A lone tryptophan sits in a helix of this target, an ArsR family transcriptional regulator from Actinomycetes. The site around it mixes greasy leucines, exposed backbone and positively charged side chains.

Target sequence: MTLLHPARDQIELVDVLAALGHPVRARIVRGLASGEERFCGSLLPGVPKSTLTHHWRVLRESGVIRQRPEGRKLYITLRRADLDARFPGLLDLFLSEPPPPMPTAPEDHPAEADHH

The starting design, an 87-residue minibinder: MEEIIEKALKGELSSDELKEIIKDYTEEEADNLYFYTQAVIDLKAAEYRRNGGGSPEARREYYEQRRELRRLRRDVERFARERRRRR

Here is the predicted structure of the unmutated complex.
Amino acid sequence: MTLLHPARDQIELVDVLAALGHPVRARIVRGLASGEERFCGSLLPGVPKSTLTHHWRVLRESGVIRQRPEGRKLYITLRRADLDARFPGLLDLFLSEPPPPMPTAPEDHPAEADHH
Amino acid sequence: MEEIIEKALKGELSSDELKEIIKDYTEEEADNLYFYTQAVIDLKAAEYRRNGGGSPEARREYYEQRRELRRLRRDVERFARERRRRR
């Protein structure tokens, strides 16, 4: 079976930026930032599977994540070493914001302002 | 789940066999199979496009494999949904 993922030297900045520039994919990447391997479905419980498969494909083909099957599990990791080698400082800059404390459902337009 | 994919690609995986294999999967494990099946569909499609479709035999094989993988993906989701309703 051909490799699912681009080699390090095939990763392009424009593809990484496009992959990171979407609210759903940004949440996925922030969830993986600890370097912990996670199952795909546990990161976004309110998102339809067909939508998730699109986002996984974009992240996988850009070189931002790696998917590895093992038994009944699908491990997902951030390709931090590859991204840091290709684009020093990029991932750290992207992750400089803390994640939201309680994401519950995807929104087309996140609430940026509160009357509180 | 690689073994399940290989059986499906050979046309050797019936819906009844799949149901038995995944009957004790958790919802997360069934989702993982769904997502990996889709990743394989995406890989096969990219390879097919890169090769320009190939010979008539290669084209027939690709569409047969695509059909089997799409059936697997559909059946995994169907069986997971059926289990949720029975609870």

The binder's third helix supplies most of the interface. Its F35 rests against that tryptophan, target W56, while its E29, D31 and D42 form salt bridges with target R72, K49 and R60, respectively. Both chains begin with a methionine, M1, and both methionines lie at the interface.

All structures and outcomes here come from computation, with no laboratory measurement behind them. Each variant is compared with the working design, the best one so far.

## Variant 1: K23E

K23E leaves predicted binding about where it was. Neither side chain keeps a contact with the target from this binder loop, which may be why reversing the charge matters so little. K23 stays.

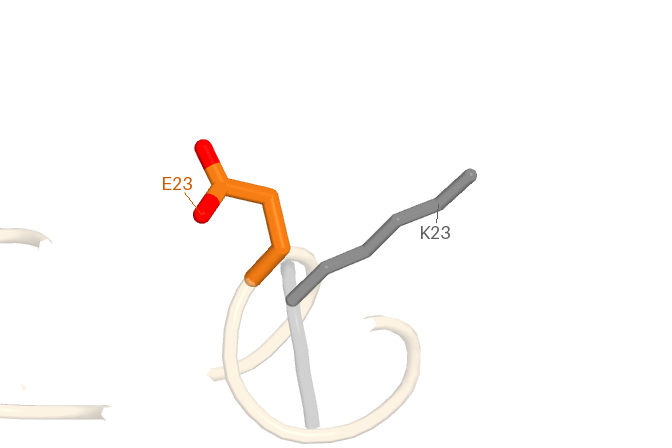
K23E, with the old side chain in gray and the new in orange; target residues, blue in these close-ups, are too distant to appear here. Only one of the repeated predictions is pictured each time, with dashes for its possible hydrogen bonds; the description keeps to bonds found in a majority of the models.

## Variant 2: I5V

I5V is predicted to strengthen binding and joins the working design. Neither residue, in the binder's first helix, has a lasting target contact. Elsewhere, binder E6 and Y36 gain hydrogen bonds to the backbone of target M1, and binder N32 to that of target L74. The smaller valine may help indirectly, by letting the binder settle differently.

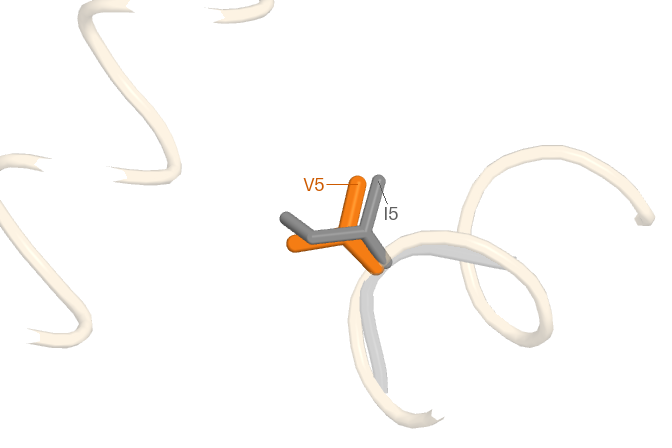
I5V, with no target residue near enough to show.

## Variant 3: Q38N

With Q38N, computed binding hardly moves, and the mutation is dropped. The shorter amide still reaches target T53 from the third helix. Binder Y34 loses touch with T53 and the new hydrogen bonds to target M1 disappear, which suggests those bonds are dispensable.

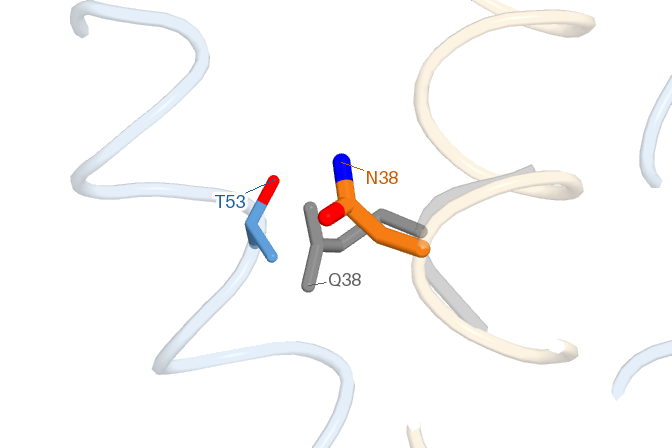
Q38N beside target T53.

## Variant 4: E28V and D42Q

Combining E28V and D42Q makes predicted affinity fall sharply. In the working design, these third-helix acids both meet the target: E28 lies against C40, while D42 touches R57 and pairs with R60. The variant cannot be placed reliably, so its contacts are unknown. Removing negative charge beside a positive surface is a plausible cause, though neither mutation can be singled out.

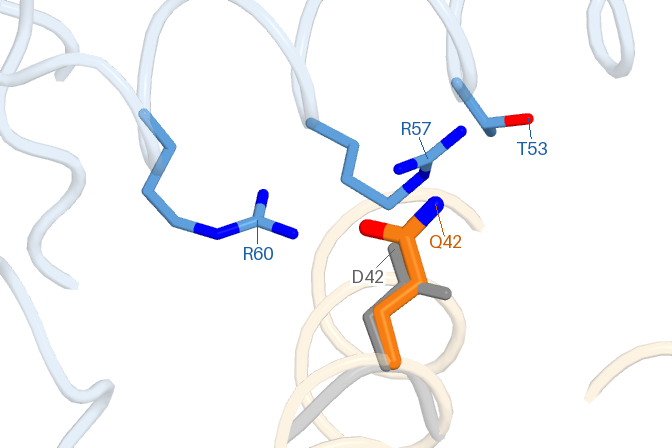
D42Q overlaid on the earlier design's pose, with target T53, R57 and R60.

## Variant 5: E28R and E77L

The variant carrying E28R and E77L is expected to be a much weaker binder. No dependable arrangement of the complex emerges. Previously, binder E28 touched target C40, and E77, in the fourth helix, formed a salt bridge with target K49. Leucine cannot make that bridge and arginine may be repelled by the positive site, so either could contribute.

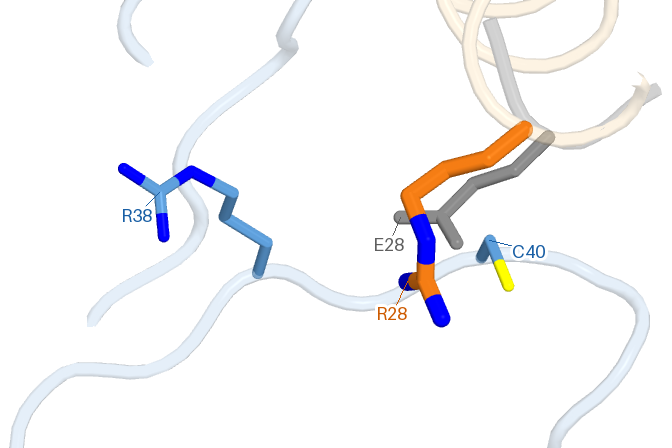
E28R superimposed on the earlier design's pose, with target R38 and C40.

## Variant 6: L43T

Computed binding goes up with L43T, which is carried forward. The third-helix leucine leaned on target M1 and L4. Threonine keeps those contacts, adds target L3 and hydrogen-bonds to the L4 backbone, while binder K44 now touches target M1. A small side chain with both a methyl and a hydroxyl seems well suited to a tail offering greasy side chains and free backbone.

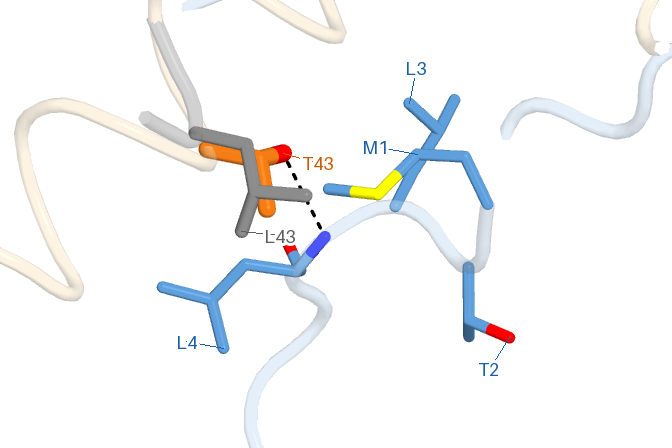
L43T against target M1, T2, L3 and L4.

## Variant 7: M1W and R83L

Together, M1W and R83L are predicted to weaken binding greatly. Binder M1 nestled among target P69, R72, K73 and L74, with a backbone hydrogen bond to G71. Tryptophan loses P69 and that bond, and binder E2 also leaves P69. Position 83, in the fourth helix, has no stable contact either way, so the bulky ring is the likelier, though unproven, cause.

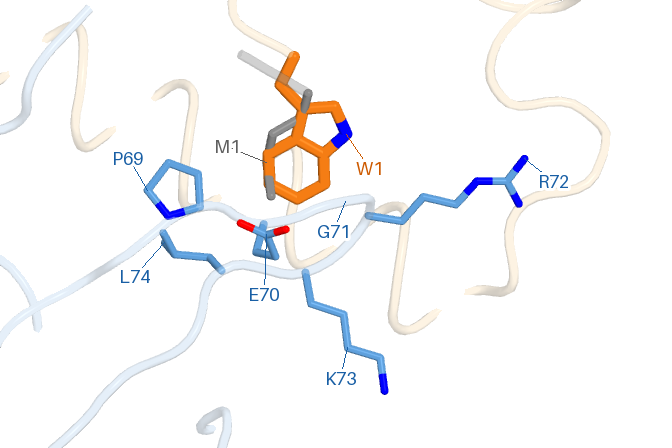
Binder M1W beside the target stretch from P69 to L74.

## Variant 8: N32W and T43A

Predicted affinity drops steeply with N32W and T43A, and the binder's placement becomes uncertain. Both original residues hydrogen-bonded to target backbone, N32 at C40 and L74, and T43 at L4. Alanine has no hydroxyl to offer, and tryptophan may be too large for the asparagine's niche. Their effects cannot be separated.

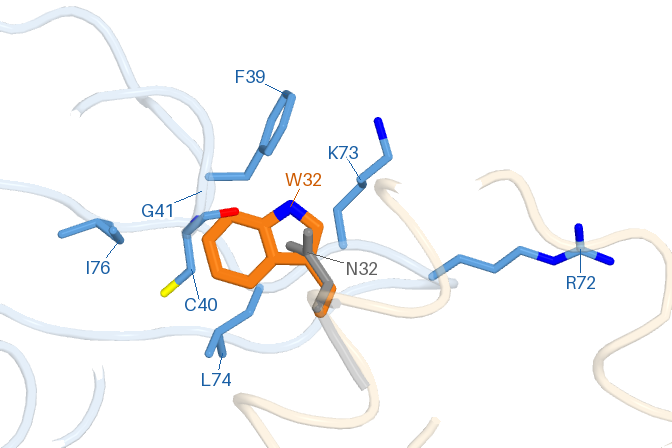
N32W laid onto the earlier design's pose, with target residues including C40, G41, K73 and L74.

## Variant 9: Y34E and Y36V

Y34E with Y36V sends computed binding down. On the third helix, E34 gains a salt bridge to target K49 but gives up the tyrosine's contact with T53. V36 keeps target P69 and L74 while trading L3 for M1. Nearby contacts shift too, and binder N32 loses its bond to target C40. The new charge pair apparently cannot make up for removing the rings.

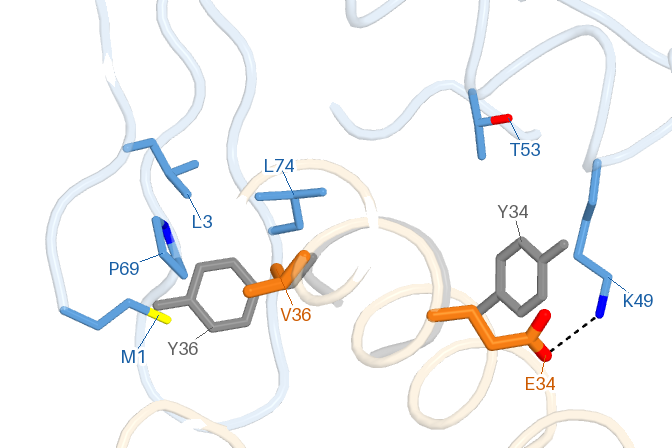
Y34E and Y36V with target M1, L3, K49, T53, P69 and L74.

## Variant 10: Y36I and D42Q

A far weaker binder is expected from Y36I plus D42Q. The pair removes the ring that lay against target L3, P69 and L74, along with the charge that paired with target R60, and leaves no trustworthy model of the complex. D42Q has now appeared in two large predicted losses, which is suggestive, although both involved another mutation.

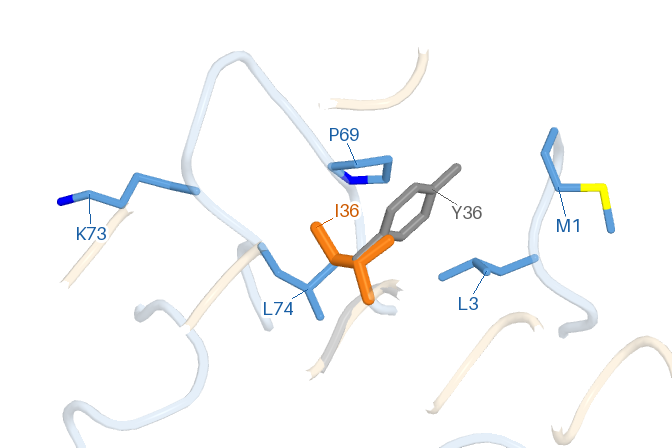
Y36I overlaid on the earlier design's pose, with target M1, L3, P69, K73 and L74.

## Variant 11: R50N

R50N makes little difference to predicted affinity and is not kept. Arginine and asparagine alike only graze target L4, so this part of the third helix probably lies at the margin of the interface.

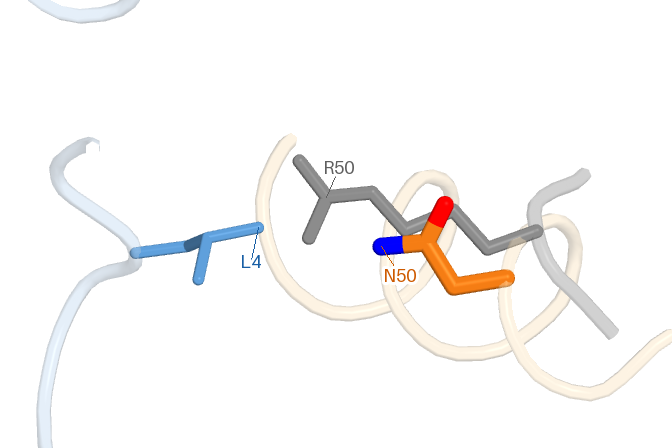
R50N near target L4.

## Variant 12: A39I

A39I is predicted to weaken binding. Alanine touched only target L3, whereas isoleucine also reaches R60, Q67 and L74. Along the same helix, binder E28 gains a salt bridge to target R38 but leaves F39, and binder N32 and F35 lose their hold on target C40. Extra bulk here may lever the helix out of a better fit.

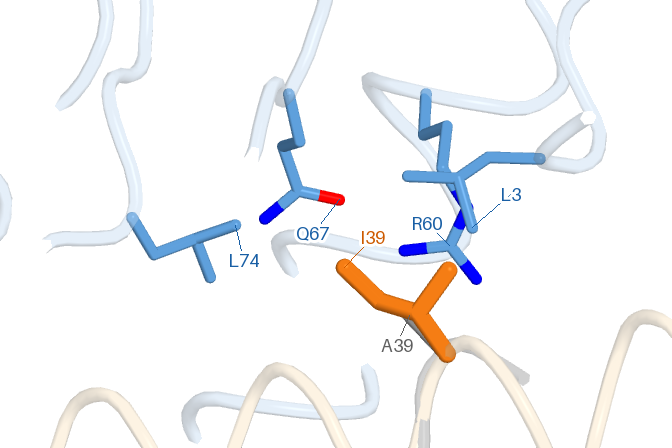
A39I among target L3, R60, Q67 and L74.

## Variant 13: N32D and F79L

Predicted affinity rises with N32D and F79L, and both enter the working design. Like the asparagine, D32 touches target K73 and L74 and bonds to the L74 backbone. It now rests against target C40 and bonds to G41 instead, while binder D24 gains a backbone hydrogen bond to target R72.

Aspartate is a good acceptor for backbone NH groups, and its charge suits the site. Position 79, in the fourth helix, makes no lasting target contact, so N32D is the likelier contributor, but it is not tested alone.

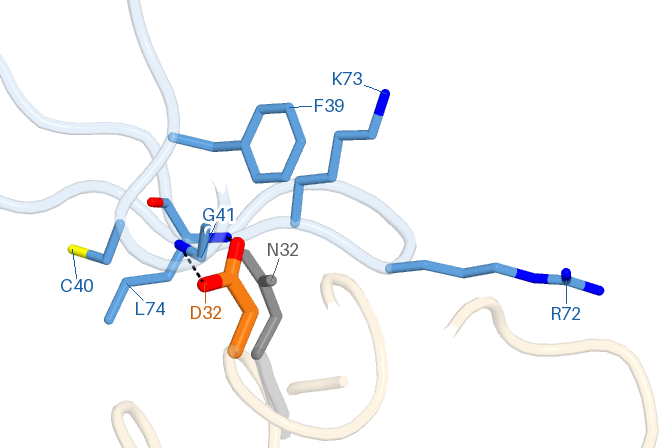
N32D with target F39, C40, G41, R72, K73 and L74.

## Variant 14: E6D

Computed binding holds steady with E6D. The first-helix glutamate only brushes target M1, and the shorter aspartate has no consistent contact, so there seems little to lose. The working design keeps E6.

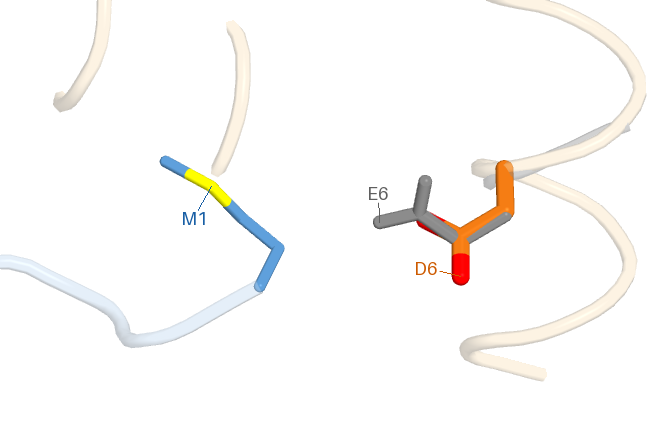
E6D near target M1.

## Variant 15: E6R

E6R is expected to bind about as well as the working design, and is set aside. Arginine finds no stable partner where glutamate skimmed target M1, and binder Y36 loses its bond to that residue's backbone. Charge at position 6 appears unimportant.

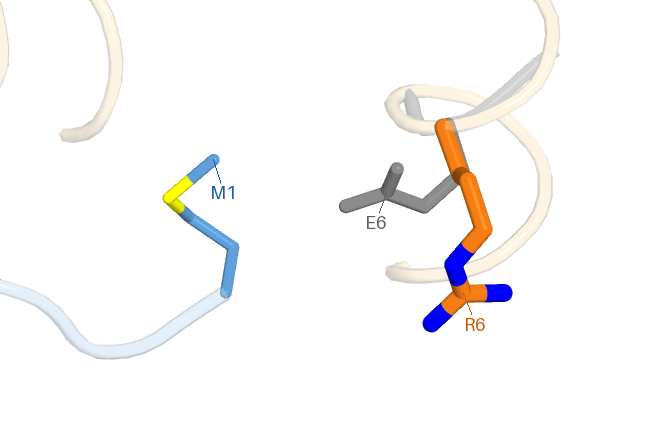
E6R alongside target M1.

## Variant 16: E77Y

E77Y leaves predicted affinity essentially unchanged and is not adopted. Tyrosine leans on target K49 in place of the salt bridge, and binder Y36 again loses its bond to target M1. The bridge looks replaceable, which hints that E28R mattered more than E77L in their earlier pairing.

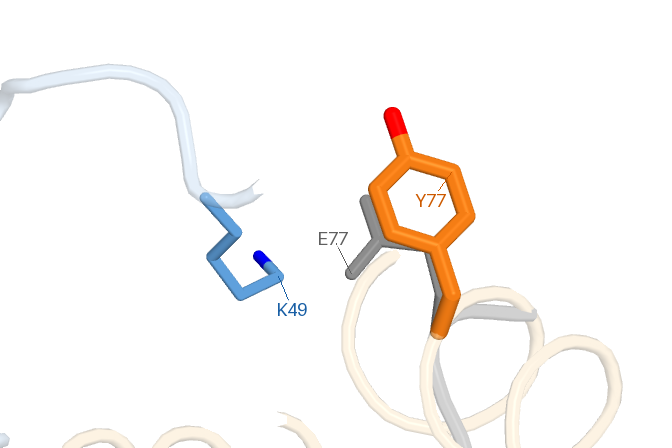
E77Y beside target K49.

## Variant 17: Q65E

With Q65E, modelled binding stays level, so Q65 remains. Neither residue engages the target from this spot in the fourth helix. Added negative charge seems to do little without a partner nearby.

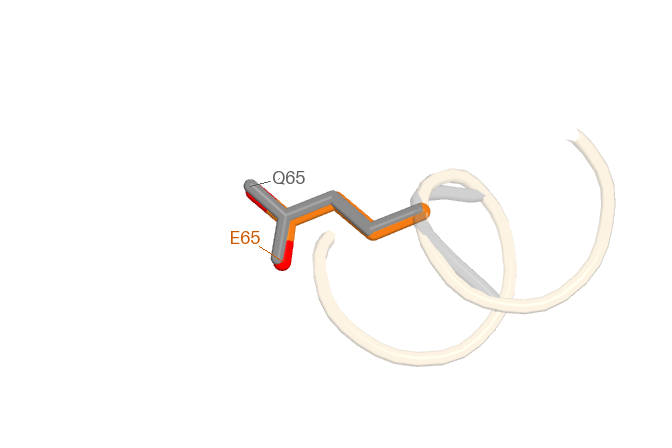
Q65E, with no target residue within drawing range.

## Variant 18: M1R and D24E

Computed binding goes down with M1R and D24E. In its binder loop, E24 keeps the backbone bond to target R72 and adds a salt bridge. Arginine, however, loses the methionine's whole grip on target P69 and G71 through L74, perhaps repelled by R72 and K73. That loss plausibly outweighs the new bridge.

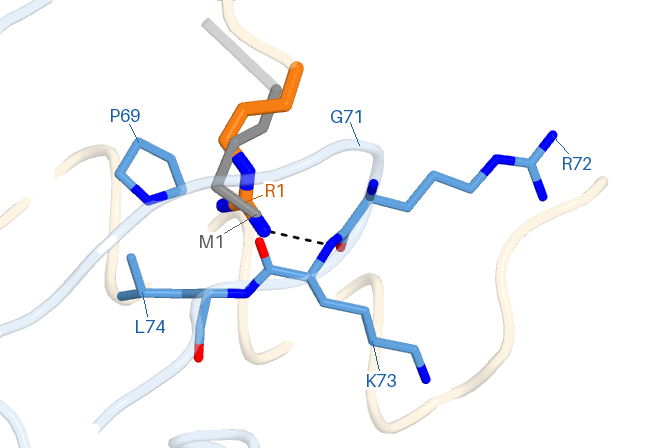
Binder M1R with target P69, G71, R72, K73 and L74.

## Variant 19: S15E and E77D

S15E with E77D brings no clear change in predicted binding, and neither is retained. Position 15, in the binder's second helix, has no regular target contact before or after. D77 preserves the salt bridge to target K49, whose flexible side chain can presumably accommodate a shorter acid.

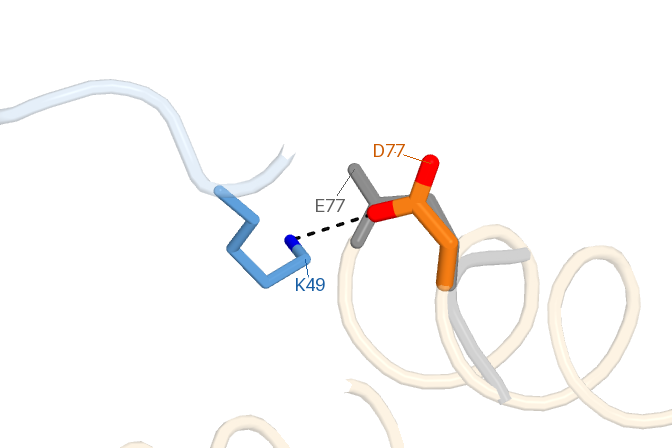
E77D beside target K49.

## What the target wants

The best design is variant 13, which carries I5V, N32D, L43T and F79L and is predicted to bind far more strongly than the starting design.

Final sequence: MEEIVEKALKGELSSDELKEIIKDYTEEEADDLYFYTQAVIDTKAAEYRRNGGGSPEARREYYEQRRELRRLRRDVERLARERRRRR

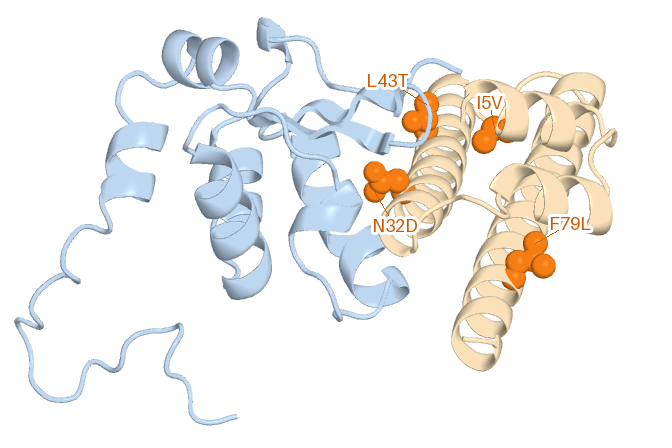
The final complex, with the target in pale blue, the binder in pale orange and side chains that differ from the start as orange spheres.

The predictions favor a helix that combines aromatic packing with small polar residues bonded to target backbone. Binder F35, never mutated, lies against target C40, K49, L52, T53 and W56, flanked by Y34 and Y36. Aspartate suits binder position 32, facing the backbone of target G41 and L74, and threonine suits position 43, facing that of L4. Alanine is preferred to isoleucine at 39, as is valine at 5, away from direct contact.

Around this core, the predictions favor methionine at binder position 1 and acids along the third helix, with E28 by target F39 and G41, and E29, D31 and D42 opposite target R72, K49 and R60. Binder positions 6, 15, 23, 38, 50 and 65 tolerate the changes tried, and 77 accepts aspartate or tyrosine.

They argue against bulk at 39 and, less certainly because the mutations came in pairs, against tryptophan at 1 or 32, arginine at 1, and removing the tyrosines at 34 and 36, the hydroxyl at 43 or the acids at 28 and 42.